The surface covered by this binder was mostly helical, with exposed hydrophobic side chains set among charged ones and a short loop at the end of the chain. It belongs to a rubrerythrin diiron-binding domain-containing protein from Nitrosopumilales. All structures and changes in binding described here came from computation, not experiment.

Target sequence: MPERTLGDNPYNVVHQLTKTLEFLSRVDKYIEDAAKTNNAKFEEMWKIIKTDREKHASLLKEFLVTEMKENRF

Starting minibinder sequence: GKMTRKERLEEFRNKILILAEILFDGLEAEKIADKVFKKMEKEGKVGKFTKKSMLDALDLMKKFEKDSEDKAKIEKLRKLLEETN

Modelled complex:
Amino acid sequence: MPERTLGDNPYNVVHQLTKTLEFLSRVDKYIEDAAKTNNAKFEEMWKIIKTDREKHASLLKEFLVTEMKENRF
Amino acid sequence: GKMTRKERLEEFRNKILILAEILFDGLEAEKIADKVFKKMEKEGKVGKFTKKSMLDALDLMKKFEKDSEDKAKIEKLRKLLEETN
């Protein structure tokens, strides 16, 4: 079997999980900045985006869990 | 709103738990995530969550794990992660 390279499905999922987790760390600052200015619209927007990206992180993680259990990792 | 220090620490720990859940089942994942988080906190590595945070966490998981099959799974994930940009 050929060696896995950039662009493999597990690589793509790990890459996106990494970016998602890093974004989740940054988005807390965006929420704080909106709160400091008492801007409820921006604060709510970032909280919604944060919640959606948490769902993305969960989906990506669940995919990797499945790949690991089926020894396709 | 404003996040407390306790909440920021818990969110960092939860990201470590996500990594552990890929590699370990249920309660084992919680246990290793706690060990890793506490070690990282003691070493001053808890803060902004980055790719380096993930690599450091996997290195600690590998250090704490005794089973060679588990070590191999940790190393496979670490290799893929290390190759990302």
């Amino acid at each position: 079997m050929p060696e896995r390279t950039l662009g493999d499905n597990p690589y793509n999922v790990v890459h996106q999980l990494t970016k998602t987790l890093e974004f989740l760390s940054r988005v807390d600052k965006y929420i704080e900045d909106a709160a400091k200015t008492n801007n409820a619209k921006f604060e709510e927007m970032w909280k919604i985006i944060k919640t959606d990206r948490e769902k993305h992180a969960s989906l990506l993680k669940e995919f990797l869990v499945t790949e690991m259990k089926e020894n396709r990792f | 709103g404003k996040m407390t220090r306790k909440e920021r620490l818990e969110e960092f720990r939860n990201k470590i738990l996500i990594l552990a859940e890929i590699l370990f089942d249920g309660l084992e994942a919680e246990k290793i995530a706690d060990k890793v988080f506490k070690k990282m906190e003691k070493e001053g590595k808890v803060g902004k969550f980055t790719k380096k945070s993930m690599l450091d966490a996997l290195d600690l998981m590998k250090k704490f794990e005794k089973d060679s099959e588990d070590k191999a799974k940790i190393e496979k994930l670490r290799k893929l992660l290390e190759e990302t940009n």

Each candidate carried mutations in the binder and was compared with the baseline, the best design up to that point.

Introduced into the starting binder, E21D/I22V was a large setback for predicted binding. Both mutations shortened side chains on helix 1. D21 kept the salt bridge that E21 had made with target K61, and also packed against it. V22 still met target L64 but no longer reached K61, as isoleucine had. A salt bridge alone was evidently not enough, though either shortening could have caused the loss.

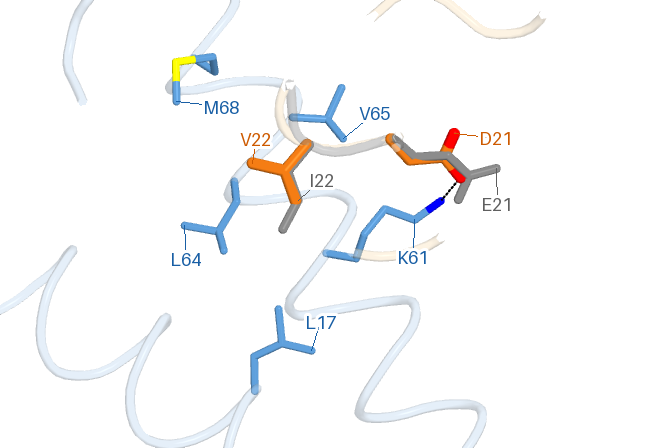
E21D/I22V near target K61, L64 and M68, with old side chains in gray, new ones in orange and target residues in blue. Throughout, dashed lines are the polar contacts of just the one model drawn; the discussion ignores those that don't recur across predictions.

The L81A/E83Q variant gained predicted affinity and became the baseline. On helix 4, L81 had rested on target V14 and T18, which alanine only grazed. Q83 kept the backbone hydrogen bond to target Y11 and added packing against it. Nearby, binder T84 traded target Y11 for T18 and K19, while binder I18 and M54 lost touch with target L17 and L21, respectively. Less bulk and one charge fewer may have let the end of the helix settle differently, but neither mutation was tested alone.

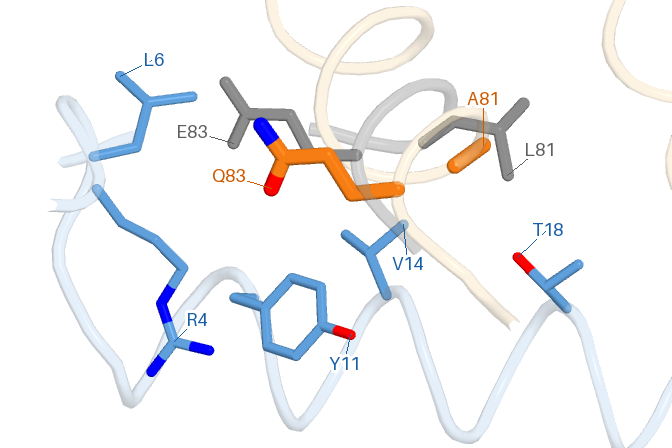
L81A/E83Q with target Y11, V14 and T18.

With T50Y, the binder was predicted to bind the target far worse. T50, in a loop, had only brushed target E22, and the tyrosine variant had no reliable placement on the target. That faint contact did not explain the loss. The ring may have disturbed the loop and its neighbors, binder F49 and K51, whose backbones hydrogen-bonded to target S25 and E22.

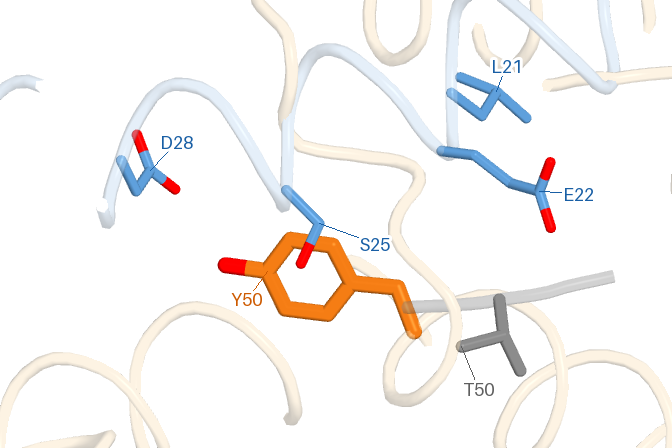
T50Y laid onto the baseline's pose, beside target L21, E22 and S25.

L80R/A81L, on helix 4, was a major setback for computed binding. L80 had sat in a hydrophobic cluster formed by target L6, P10, Y11, V14 and F73, and the variant could not be placed with confidence. Since the starting design had accommodated leucine at 81, the likelier cause was arginine bringing a charge into that cluster, although the pair did not prove it.

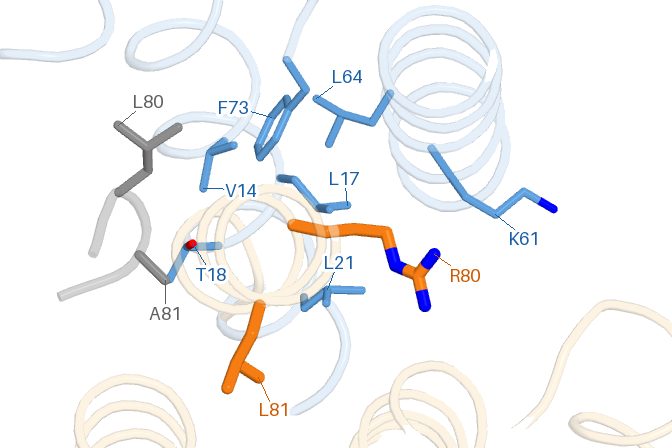
L80R/A81L overlaid on the baseline's pose, with target V14, T18 and F73.

The E11L/K15S variant lost a great deal of predicted affinity. On helix 1, E11 had formed a salt bridge with target K50 while lying close to the like charges of target D28 and E54. Leucine removed both attraction and repulsion and made little contact of its own. K15 had lain across target L21 and L24, whereas serine reached only L21. A lysine's long hydrocarbon stem can cover leucines, so lost packing may have mattered as much as lost charge. Several contacts elsewhere disappeared too.

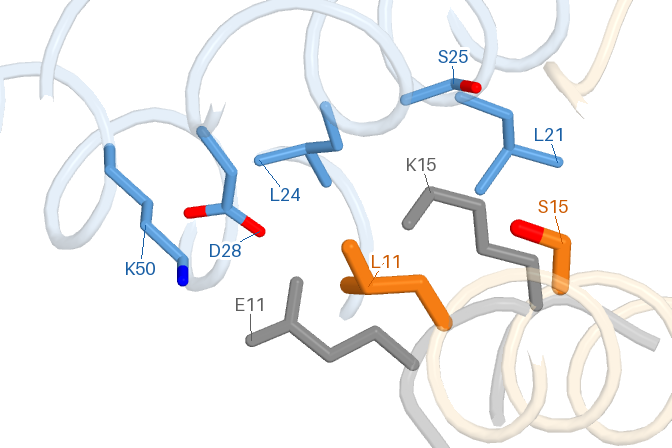
E11L/K15S with target L21, L24, D28 and K50.

With I18M, modelled binding stayed about the same, and the baseline was kept. Isoleucine at this helix 1 position had packed against target K61, and the longer, flexible methionine added target A57. Meanwhile binder K15 lost target L24 and binder I22 lost target M68, which may have cancelled any benefit.

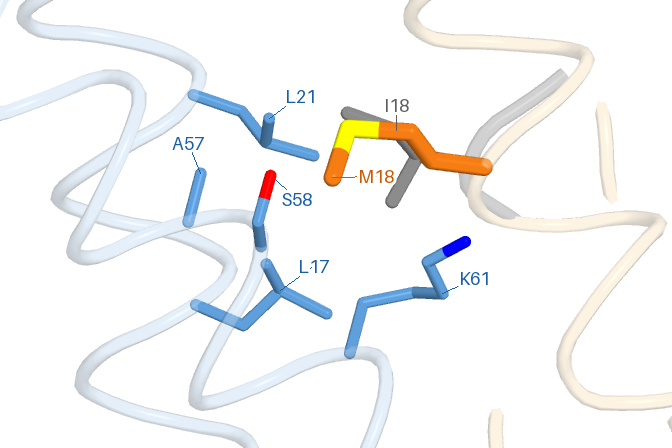
I18M with target A57 and K61.

Introduced together, F64Y/T84D was a neutral change for predicted binding and was not carried forward. Position 64, on helix 3, made no steady contact with the target as either residue. T84, in the binder's tail, had packed on target H15, T18 and K19, while aspartate only skimmed Y11. Binder L77 also lost target F73, and binder N85 its backbone hydrogen bond to target K19. The tail's contacts therefore seemed dispensable, unless the tyrosine compensated indirectly.

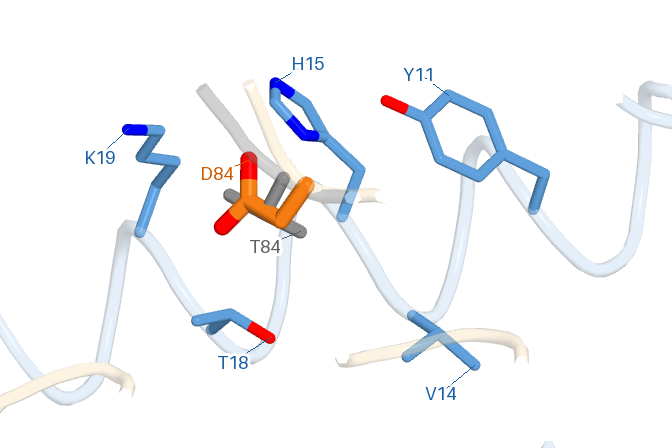
T84D with target Y11, H15, T18 and K19.

The G1A variant kept its predicted affinity, leaving the baseline unchanged. Glycine at the binder's N-terminus had made a backbone hydrogen bond to target E43, whereas alanine only came lightly against A35 and E43. Binder K48 also drew near the like charge of target R26. A hydrogen bond at a mobile, exposed chain end probably contributed little.

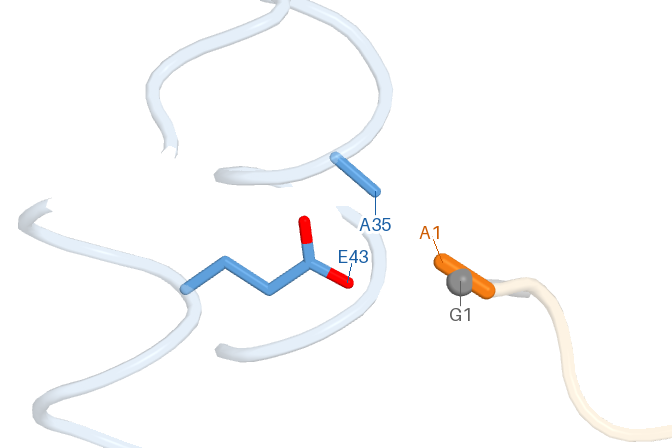
G1A with target A35 and E43.

For E21L/A81V, the prediction was much weaker binding, with no trustworthy pose. Leucine on helix 1 could not replace the salt bridge between E21 and target K61. Valine added a branched side chain on helix 4, where A81 had only grazed target V14 and T18. The missing charge was a plausible cause, but valine's share could not be separated from it.

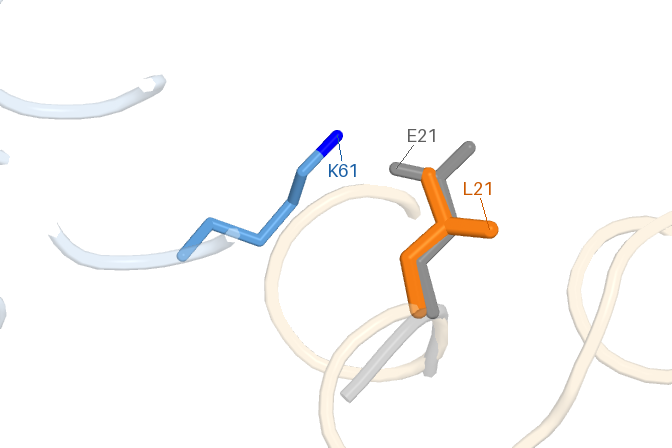
E21L laid onto the baseline's pose, next to target K61.

On its own, L77A was a severe setback for predicted binding. L77, on helix 4, had spanned target V14 and F73, and alanine retained only F73. With no other contact lost, the result suggested that this position needed enough hydrophobic bulk to fill the space between the target's helix and its terminal loop.

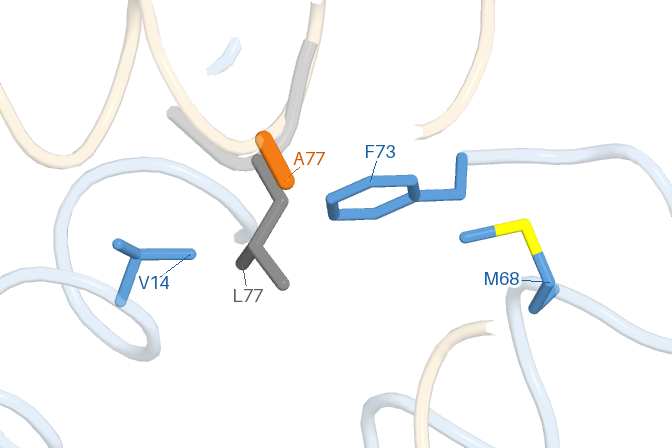
L77A with target V14, M68 and F73.

The F49Y variant held its computed affinity and was not adopted. Both rings at this loop position packed on target L21, and the backbone hydrogen bond to target S25 remained. The added hydroxyl found no partner on the target and apparently did no harm.

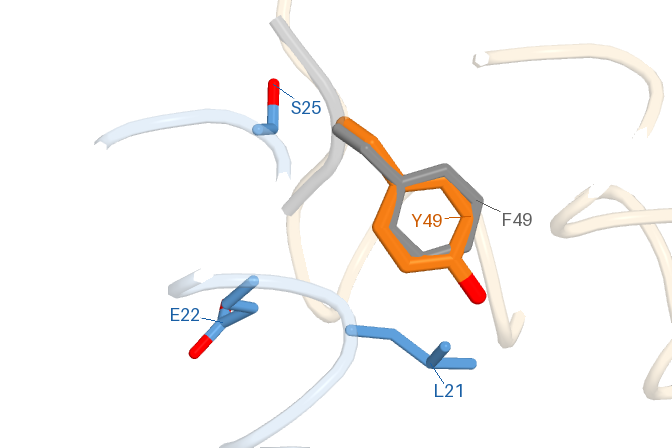
F49Y with target L21, E22 and S25.

With K73W/L80I, both on helix 4, the binder was expected to bind worse. Tryptophan extended the lysine's contact with target M68 to N71 and F73. Isoleucine kept target L6, Y11 and V14 but lost P10 and F73, and binder I22, Q83 and T84 each gave up packing as well. Branching close to the backbone may have fitted the cluster less well than leucine did, or the large tryptophan may have shifted the helix.

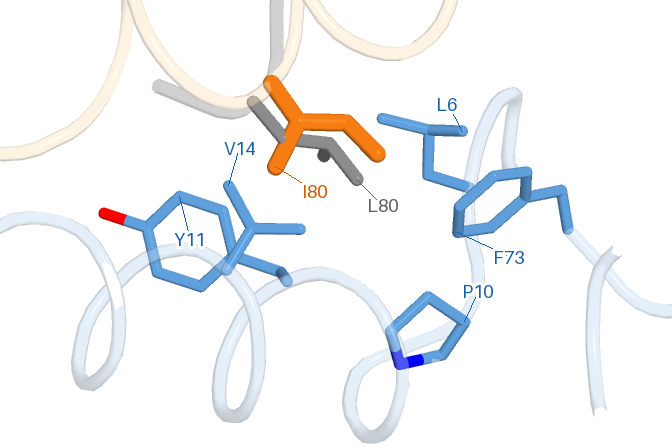
L80I with target L6, P10, Y11, V14 and F73.

Introduced alone, E21A was a large setback for modelled binding and left no dependable pose. Alanine removed both the salt bridge and the packing against target K61, showing that this helix 1 position mattered by itself. Taken with the aspartate and leucine variants, it suggested that glutamate suited the site through its combination of negative charge and reach.

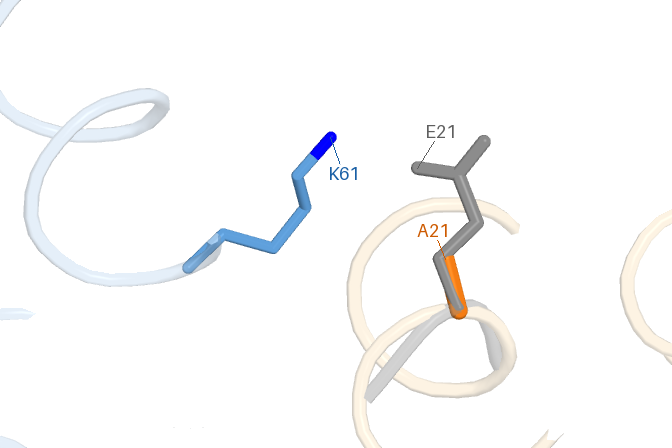
E21A overlaid on the baseline's pose, next to target K61.

The L19F variant lost predicted affinity. L19, on helix 1, had hardly reached target L21, while phenylalanine packed on both L17 and L21. Binder I18 and T84 also picked up target L17 and V14, respectively. However, binder K51 lost target T18, and T84 lost T18 and K19. The larger ring may have made its contacts at the cost of displacing the rest of the interface.

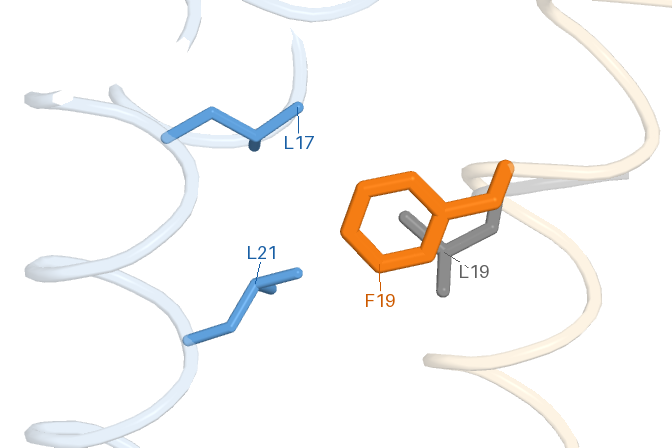
L19F with target L17 and L21.

With D25E, predicted binding was far worse, and the binder had no convincing position on the target. D25, in the loop after helix 1, had made only glancing contact with target K69, and glutamate kept the same charge, so the contacts offered no explanation. Aspartate often stabilizes turns by bonding to nearby backbone, a role the longer side chain might have failed to fill.

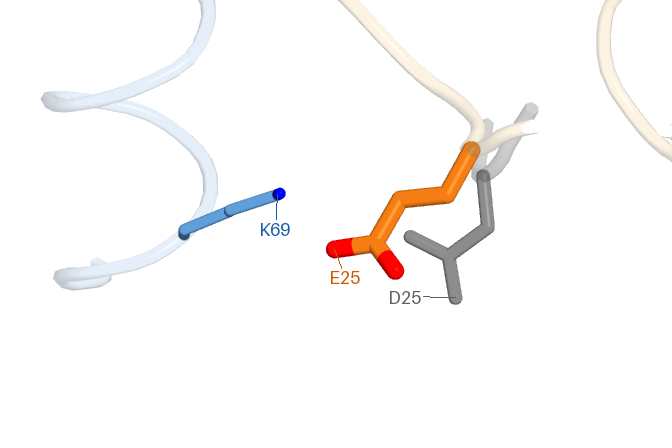
D25E laid onto the baseline's pose, near target K69.

E11R was a neutral change for predicted binding, so the baseline stood. Reversing this helix 1 charge exchanged its partners: arginine formed a salt bridge with target D28 and now faced the like charge of target K50. Binder K73 also gained a hydrogen bond to the backbone of target M68. This mixed patch seemed to offer either charge one attraction at the price of some repulsion.

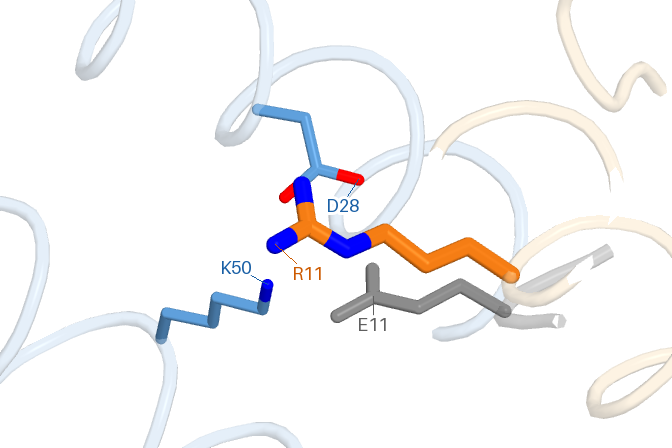
E11R with target D28 and K50.

The L77F variant gained predicted affinity and became the baseline. Phenylalanine on helix 4 met the same target residues as leucine, V14 and F73, while binder K73 exchanged packing on target M68 for a hydrogen bond to N71. The larger ring probably filled the space more completely and suited its aromatic neighbor. That reading also fitted the steep predicted loss with alanine here.

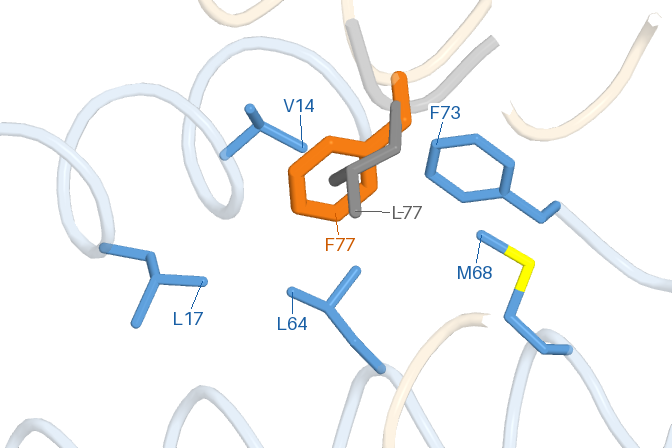
L77F with target V14, L64, M68 and F73.

For I18W/Q83L, the forecast was much poorer binding, with no reliable pose. I18 on helix 1 had packed against target K61, and Q83 on helix 4 against target Y11. Methionine had been tolerated at 18, so the broad, rigid tryptophan may have crowded that site, but the replacement of polar glutamine by leucine could also have contributed.

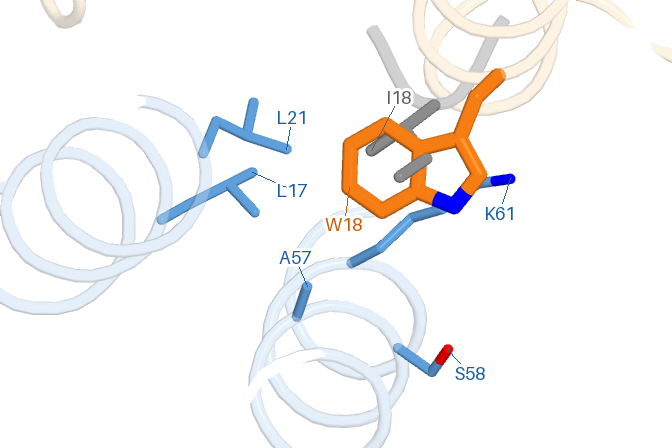
I18W overlaid on the baseline's pose, with target L17, A57 and K61.

The best design overall was the starting binder with L77F/L81A/E83Q. It was predicted to bind better than the start, and its modelled interface was confident.

Final sequence: GKMTRKERLEEFRNKILILAEILFDGLEAEKIADKVFKKMEKEGKVGKFTKKSMLDALDLMKKFEKDSEDKAKIEKFRKLAEQTN

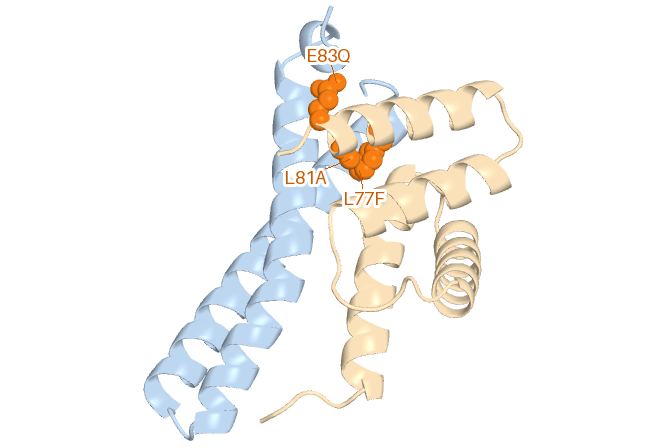
The final complex, with the target in pale blue, the binder in pale orange and the side chains that differ from the start as orange spheres.

The predictions favored a binder anchored in two places. One was the hydrophobic patch around target P10, Y11, V14 and F73, which preferred a large side chain at binder 77, with phenylalanine ahead of leucine and alanine far behind. Leucine remained the best-supported choice at 80, and alanine at 81 with glutamine at 83 helped as a pair. The other anchor was target K61, best met by glutamate at binder 21, flanked by isoleucine at 22 and isoleucine or methionine at 18.

Over target L21 and L24, the predictions supported keeping the long lysine at binder 15, though it was changed only as part of a pair, and accepted either phenylalanine or tyrosine at 49. Position 11 tolerated either charge, and both chain ends appeared forgiving. The changes to avoid were stripping the charge from 21, shrinking 77, enlarging 19 to phenylalanine and, less certainly, putting a charge at 80 or tryptophan at 18. The predictions also favored leaving the binder's loop residues D25 and T50 alone, however little they touched the target.